Binder edits at a mixed polar and nonpolar site on a clostridial STAS/SEC14 protein

The site on this STAS/SEC14 domain-containing protein from Clostridium poses a problem of mixed chemistry. Methionine, phenylalanine and isoleucine side chains lie among charged residues and loops with exposed backbone. A helical binder has to cover the nonpolar surface without stranding polar groups that would otherwise bond to water. All structures and changes in binding described here come from computation, and none is measured.

Target sequence: MKIQKKNNMSNYSMEVIGNKAILSSKGMFSKEDAENYIKDFVTFTRSNNTSSLILVIENAELKTSFPDVKPFYEKMSELYINSNFKKKYMLMPESAIAGMQIKKLDEKFFKEIKMISNINEAI

Starting binder: MSRREIREAVERALAAIERLVRIYARKSESDGDGNSPKGKRRRKIEREFYEILRVFRRRVEKGDINEDDLERLRSMKAFLISLL

Here is the predicted structure of the unmutated complex.
Amino acid sequence: MKIQKKNNMSNYSMEVIGNKAILSSKGMFSKEDAENYIKDFVTFTRSNNTSSLILVIENAELKTSFPDVKPFYEKMSELYINSNFKKKYMLMPESAIAGMQIKKLDEKFFKEIKMISNINEAI
Amino acid sequence: MSRREIREAVERALAAIERLVRIYARKSESDGDGNSPKGKRRRKIEREFYEILRVFRRRVEKGDINEDDLERLRSMKAFLISLL
């Protein structure tokens, strides 16, 4: 199963490749884009046997999001934490602004999701 | 808001953000060591704000701006102020 959305200033995809669920986010998310991402994530997790999959959140090309950045990050953090994936990894964004916003997430997020620098580390 | 009012408000927001980025840049240089991890991060943030300014200025030139763009720029301004 593959979900792909190309928006005005952002795009994202959700795809199973091998034993990994690859969630890619790029560009600048609007509020509408973030809401659609959340809906699509829920659909994606309901459509797959997530307990057999390794979650890889690929945010390398993610830019800052507007305007209610904090609620969006907090909501997605909660959804990732509560998901039933076998293991959970995130590639930190190159963007310093987006990285700063992610680093403000709750300590619980960083205990549940392991930060990696290379997709080959998602084992 | 009328299209003219949106354009004028967006232009004012862009000008305000650019002034704040210049203030931010001066504070980064007063750090004394631009090659430290902190200095490199600040310069990267500065470049990212200028990239955003270029994107929205191009949208203004094309007439592709709306009230959502204004809201986004105001949010970016507030975020930049929080970094000062």
């Amino acid at each position: 199963m593959k979900i792909q959305k190309k928006n005005n200033m952002s795009n994202y995809s959700m795809e199973v490749i091998g034993n990994k669920a690859i969630l890619s986010s790029k560009g600048m998310f609007s509020k509408e884009d973030a809401e659609n991402y959340i809906k699509d994530f829920v659909t994606f997790t309901r459509s797959n046997n997530t307990s057999s999959l390794i979650l890889v959140i690929e945010n390398a090309e993610l830019k800052t999001s507007f305007p209610d950045v904090k609620p969006f990050y907090e909501k997605m953090s909660e959804l990732y934490i509560n998901s039933n994936f076998k293991k959970k990894y995130m590639l930190m964004p190159e963007s310093a602004i987006a990285g700063m916003q992610i680093k403000k997430l709750d300590e619980k997020f960083f205990k549940e999701i392991k930060m990696i620098s290379n997709i080959n580390e998602a084992i | 808001m009328s299209r003219r009012e949106i354009r004028e408000a967006v232009e004012r927001a862009l000008a305000a953000i650019e002034r704040l980025v210049r203030i931010y840049a001066r504070k980064s240089e007063s750090d004394g060591d631009g090659n430290s991890p902190k200095g490199k991060r600040r310069r990267k943030i500065e470049r990212e704000f200028y990239e955003i300014l270029r994107v929205f200025r191009r949208r203004v030139e094309k007439g592709d701006i709306n009230e959502d763009d204004l809201e986004r720029l105001r949010s970016m301004k507030a975020f930049l102020i929080s970094l000062l």

The starting binder meets the target through its second and third helices. Every edit is made in the binder, and each design is built from and compared with the running best, initially this starting sequence.

The design p.Ile45Tyr/p.Phe79Asn is predicted to impair binding. Binder Ile45 in helix 2 and Phe79 in helix 3 both lie against target Ile97 and Met100, with Ile45 also reaching Ala96. The variant cannot be placed reliably on the target. Added bulk at 45 or a polar amide at 79 could disturb this nonpolar patch, but the two effects are not separable.

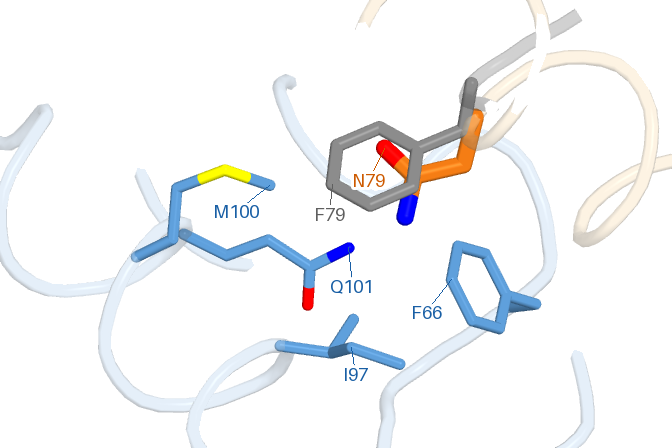
The p.Phe79Asn edit is shown near target Phe66, Ile97, Met100 and Gln101, with the old side chain gray, the new one orange and target residues blue. In every panel, a dashed line is a polar contact in that particular model; some don't hold up in repeat predictions, and the text doesn't count them.

With p.Glu51Gln/p.Ser75Trp, predicted binding is essentially unchanged. Neutralizing binder position 51 in helix 2 removes a salt bridge to target Lys63. In helix 3, Trp75 keeps the serine's contacts with target Phe66 and Pro67 and extends to Asp68, forming a hydrogen bond. Loss and gain may cancel, or both may be minor. Neither edit is retained.

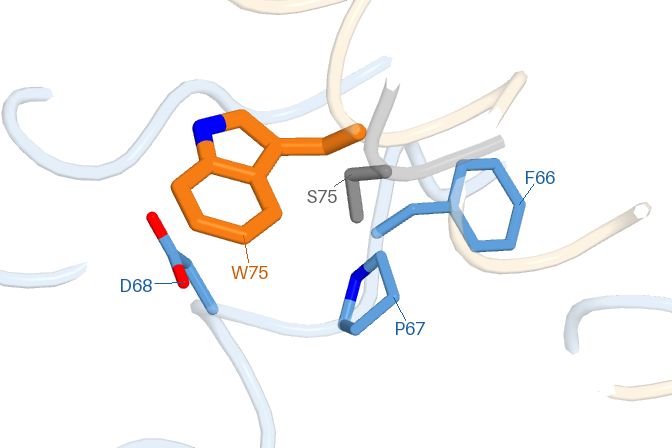
The p.Ser75Trp edit appears beside target Phe66, Pro67 and Asp68.

The single edit p.Arg72Leu is computed to be unfavorable. Binder Arg72, in helix 3, rests against target Ser30 and Phe66, whereas the leucine variant has no dependable bound model. Leucine may fit this space poorly, although the contacts do not establish why.

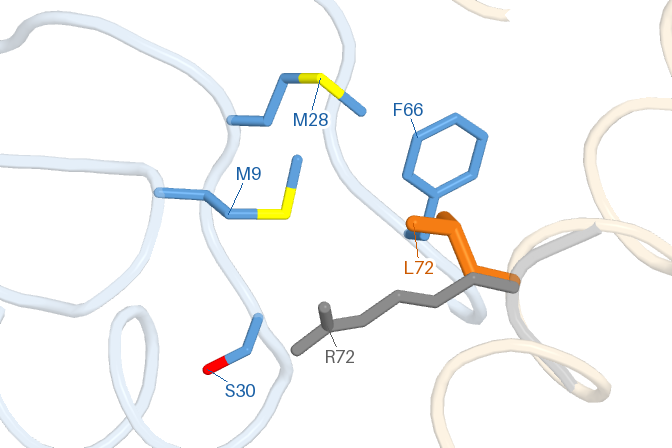
The p.Arg72Leu edit is overlaid on the earlier pose, with target Met9, Met28, Ser30 and Phe66.

For p.Ile45Ala/p.Met76Ala, predicted binding is improved. Binder Ala45 still meets target Met100 but gives up Ala96 and Ile97, and position 76 in helix 3 loses its contact with target Phe66. Binder Arg41 also comes close to target Lys103, a like charge. Lost contacts do not explain a gain, but the smaller side chains may let the helices settle differently. The pair is carried forward as the running best.

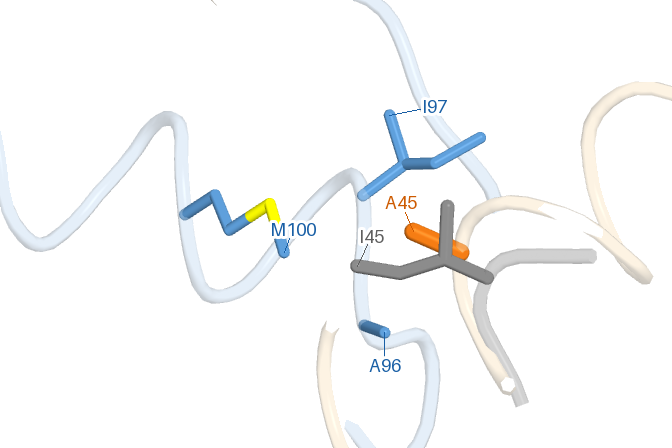
The p.Ile45Ala edit is drawn with target Ala96, Ile97 and Met100.

Predicted binding is much weaker with p.Asp69Met. Binder Asp69, in helix 3, only grazes target Asn8 and Met9, yet its replacement leaves the binding mode unresolved. So light a contact hardly accounts for the loss, though a small polar group may suit this loop better than a long nonpolar one.

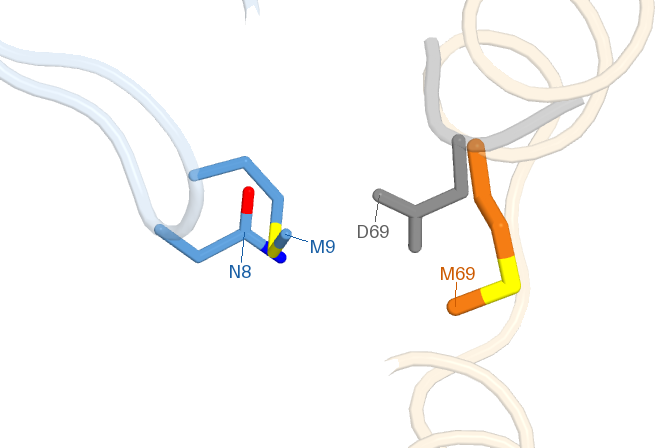
The p.Asp69Met edit is superimposed on the earlier pose beside target Asn8 and Met9.

The helix 3 combination p.Asp68Gly/p.Glu71Gln/p.Arg72Ile is predicted to improve binding. Binder Asp68 sits near the like-charged target Glu32, while Gly68 removes that charge and just brushes target Ser30. Binder Glu71 skims target Ser30 and Lys31, whereas Gln71 hydrogen-bonds to the Lys31 backbone. In the running best, binder Arg72 hydrogen-bonds to target Asn7 and the Met28 backbone and forms a salt bridge with Asp33. Ile72 gives these up, keeps contact with target Met9, Met28 and Ser30, and adds Phe29. Binder Ala76 and Phe79 also gain contact with target Phe66.

Less repulsion and a closer nonpolar fit plausibly outweigh the lost bonds, but no single edit can be credited. Since leucine at 72 lowers predicted binding in an earlier background, either side-chain shape or the surrounding edits probably matter. All three edits enter the running best.

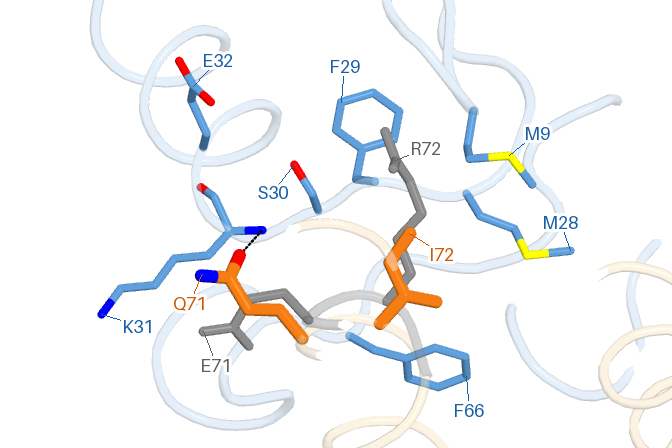
The p.Arg72Ile/p.Glu71Gln edits are shown with target Met9, Met28, Phe29, Ser30, Lys31, Glu32 and Phe66.

The predicted effect of p.Arg59Trp is strongly negative. Binder Arg59, in helix 2, makes marginal contact with target Asn8 and Met9, and the tryptophan variant yields no trustworthy complex. A rigid indole may be unable to adapt to this loop as arginine does.

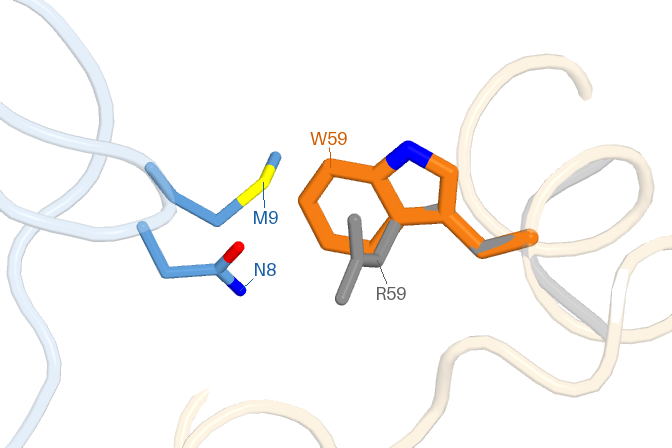
The p.Arg59Trp edit is placed on the earlier pose near target Asn8 and Met9.

The design p.Phe49Val/p.Asp69His/p.Phe79Trp is computed to be highly unfavorable, and its position on the target is uncertain. Beforehand, binder Phe49 in helix 2 covers target Ile97, binder Asp69 hydrogen-bonds to target Asn8, and binder Phe79 nestles among target Phe66, Val69, Ile97 and Gln101. Valine could leave a gap, histidine could break the bond, and tryptophan could crowd its neighbors. Their shares of the loss are unknown.

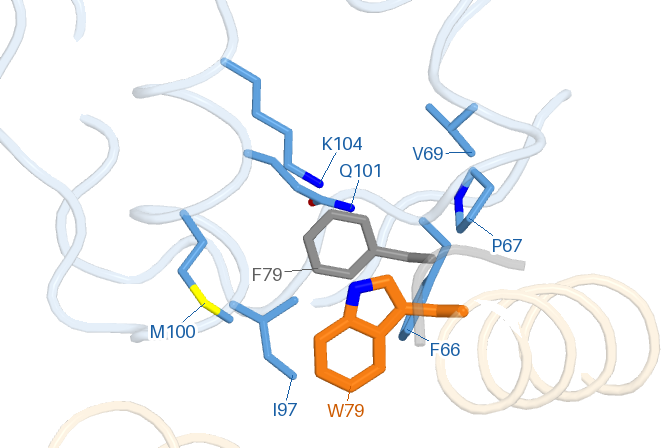
The p.Phe79Trp edit is drawn among target Phe66, Pro67, Val69, Ile97, Met100, Gln101 and Lys104.

With p.Lys44Arg/p.Phe56Met/p.Ser75Ala, predicted binding is greatly reduced. In helix 2, binder Lys44 bonds to the backbone of target Glu94 and lies along Ala96, while binder Phe56 covers target Met9 and Met28. Binder Ser75 hydrogen-bonds to the backbone of target Phe66. No reliable arrangement emerges for the variant, so these seemingly mild changes in charged-group shape, aromaticity and hydrogen bonding may together be too disruptive.

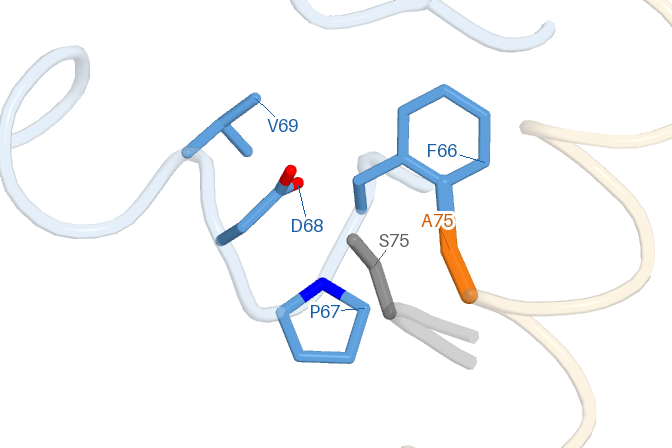
The p.Ser75Ala edit appears with target Phe66, Pro67, Asp68 and Val69.

The pair p.Lys44Asn/p.Arg59Lys is predicted to impair binding severely, and the model settles on no clear placement. Asparagine is probably too short to reproduce the bond from binder Lys44 to the target Glu94 backbone. Lysine at binder position 59 keeps the charge beside target Asn8 and Met9 but offers fewer hydrogen-bond donors. Either could contribute.

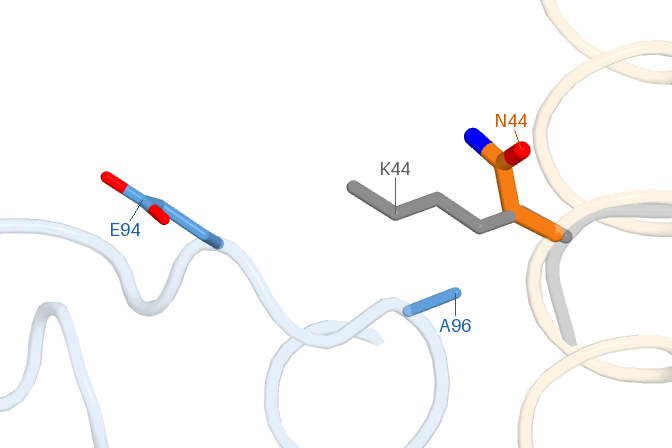
The p.Lys44Asn edit is shown beside target Glu94 and Ala96.

For p.Lys44Thr/p.Glu48Pro/p.Gln71Tyr, predicted binding is far weaker, with no credible bound structure. Binder Glu48, in helix 2, hydrogen-bonds to target Ser95 and the backbone of Ala96 and Ile97, as a carboxylate often does at the start of a helix. Proline cannot make these bonds and tends to distort helices. The other edits put at risk the backbone bonds from binder Lys44 to target Glu94 and from binder Gln71 to target Lys31, so the cause may be shared.

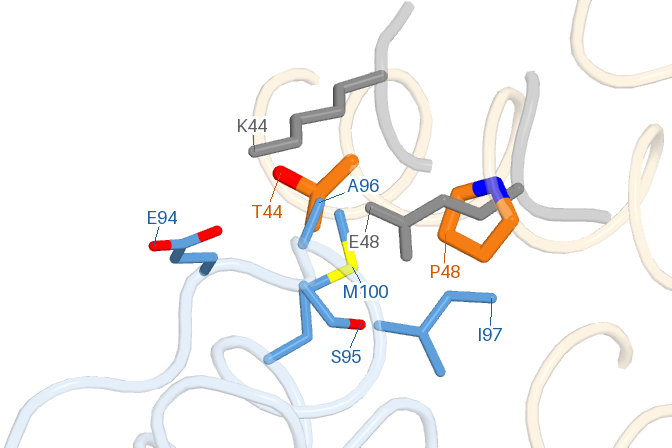
The p.Glu48Pro/p.Lys44Thr edits are overlaid on the earlier pose with target Glu94, Ser95, Ala96, Ile97 and Met100.

The design p.Lys44Arg/p.Phe56Ile/p.Ile72Glu has a large negative predicted effect and cannot be positioned with confidence. Binder Phe56 and Ile72 share target Met9 and Met28, so the edits remove a ring from this nonpolar patch and introduce a charge that would be costly to bury. Arginine may also alter the bond from binder position 44 to target Glu94. None of these explanations is isolated.

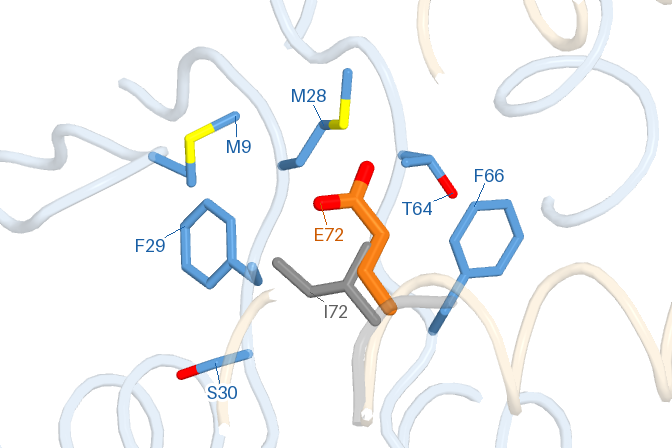
The p.Ile72Glu edit is superimposed on the earlier pose among target Met9, Met28, Phe29, Ser30, Thr64 and Phe66.

With p.Arg42Met, predicted binding is stronger. Binder Arg42, in helix 2, only skims target Met100, and methionine makes no persistent target contact. Elsewhere, binder Arg59 gains a hydrogen bond to target Asn8 while binder Phe79 loses contact with target Phe66. The benefit appears indirect, perhaps a small shift in how the helices sit. This design becomes the running best.

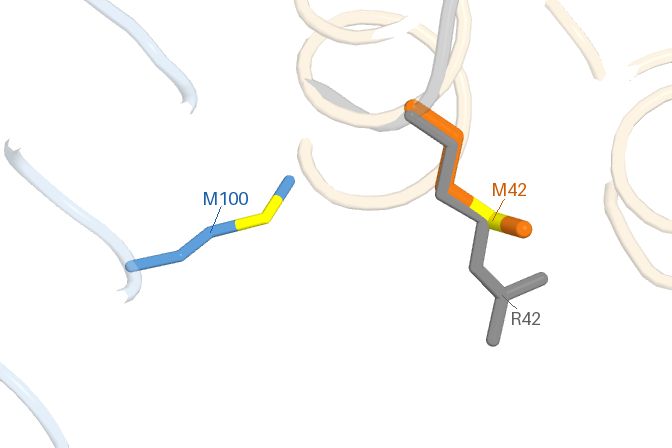
The p.Arg42Met edit is drawn near target Met100.

The combination p.Ile6Leu/p.Val21Ala/p.Ser75Gly is computed to be very unfavorable. Binder positions 6 and 21, in helix 1, have no lasting target contact before or after. Binder Ser75 rests against target Pro67, whereas glycine only brushes Ser65, Phe66 and Pro67. Glycine may loosen helix 3, and the other edits may affect the binder's own fold.

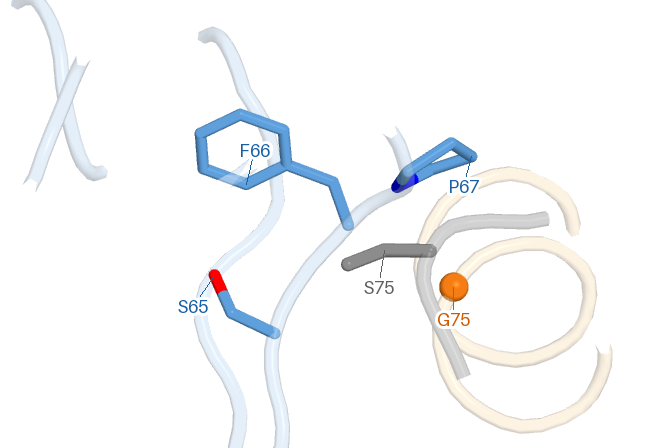
The p.Ser75Gly edit is shown with target Ser65, Phe66 and Pro67.

Predicted binding is sharply reduced by p.Met42Leu. Neither side chain engages the target steadily, but the hydrogen bond from binder Arg59 to target Asn8 disappears. Leucine is also uncharged, so removal of arginine's charge is unlikely to be the whole reason methionine is favored. Its flexible, unbranched shape may matter, though direct contacts offer no answer.

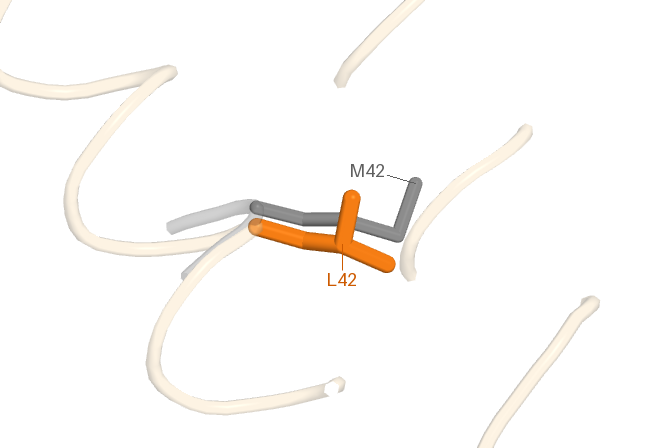
The p.Met42Leu edit is shown with no target residue close enough to draw.

The edit p.Val55Glu is predicted to impair binding greatly. Binder position 55, in helix 2, makes only glancing contact with target Met9 in both forms. The contacts do not explain the loss, although a carboxylate beside this nonpolar patch may be poorly solvated.

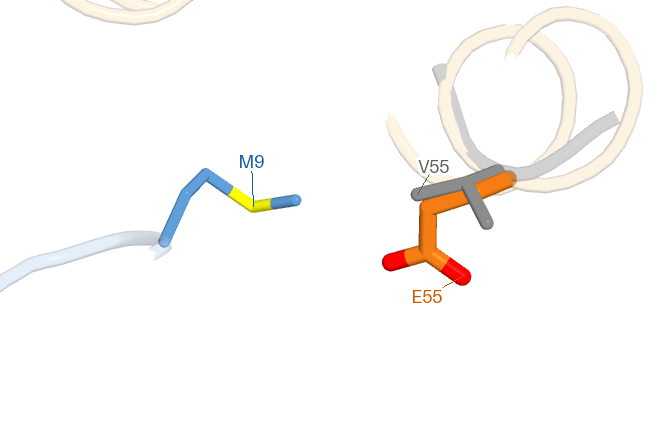
The p.Val55Glu edit appears beside target Met9.

For p.Asp69Met/p.Ser75Gly, the predicted effect is negative. Binder Met69 trades the aspartate's hydrogen bond to target Asn8 for a faint contact with Met9, and binder Gly75 again has only light contact with target Ser65, Phe66 and Pro67. Binder Arg74 now reaches target Pro67, apparently without making up the difference. The edits are not kept.

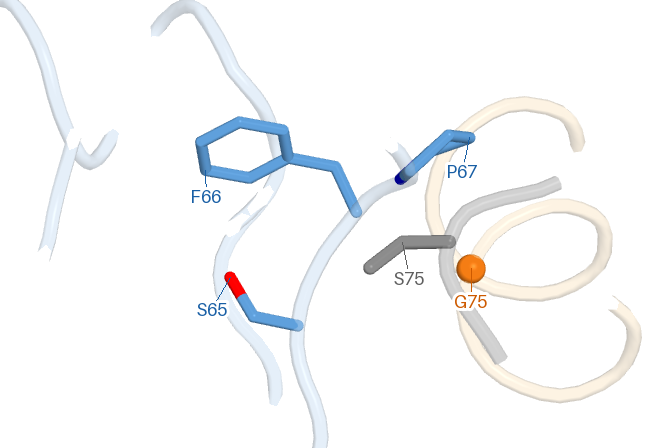
The p.Ser75Gly edit is drawn alongside target Ser65, Phe66 and Pro67.

The best design overall carries p.Arg42Met/p.Ile45Ala/p.Asp68Gly/p.Glu71Gln/p.Arg72Ile/p.Met76Ala. Its predicted binding is much stronger than that of the starting binder, and its interface is modelled with confidence.

Final binder: MSRREIREAVERALAAIERLVRIYARKSESDGDGNSPKGKRMRKAEREFYEILRVFRRRVEKGDINEGDLQILRSAKAFLISLL

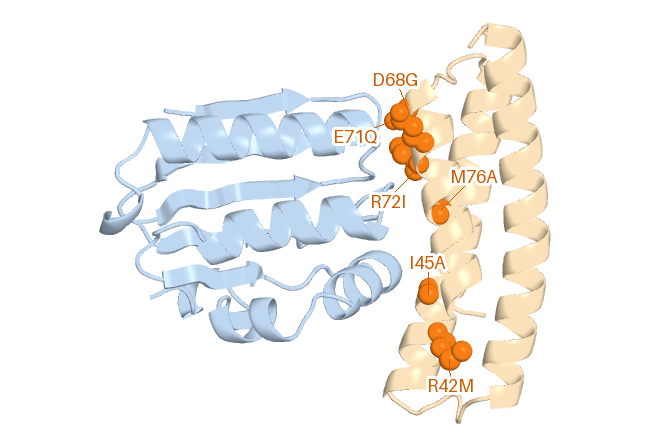
The whole final complex is shown with the target pale blue, the binder pale orange and side chains that differ from the start as orange spheres.

The predictions favor a binder that covers two nonpolar patches. Binder Ile52, Phe56 and Ile72 cover the one around target Met9 and Met28, while binder Phe49, Phe79 and Leu83 cover the one around target Ile97 and Met100. Polar side chains secure the edges: binder Lys44 and Glu48 bond to the target stretch from Glu94 to Ile97, binder Gln71 to the target Lys31 backbone, and binder Arg59 and Asp69 to target Asn8. The models also favor alanine at binder positions 45 and 76 as a pair, glycine at 68 alongside the edits at 71 and 72, methionine at 42, and keeping Ser75 against target Pro67.

On single-edit evidence, the predictions disfavor leucine at binder position 42, glutamate at 55, tryptophan at 59, methionine at 69 and, in the starting background, leucine at 72. Replacing Lys44, Glu48 or either of the phenylalanine pair Phe49 and Phe56, changing Phe79, or putting glutamate at 72 or glycine at 75 also accompanies weaker predicted binding, but only in combined edits, so those cautions are less certain.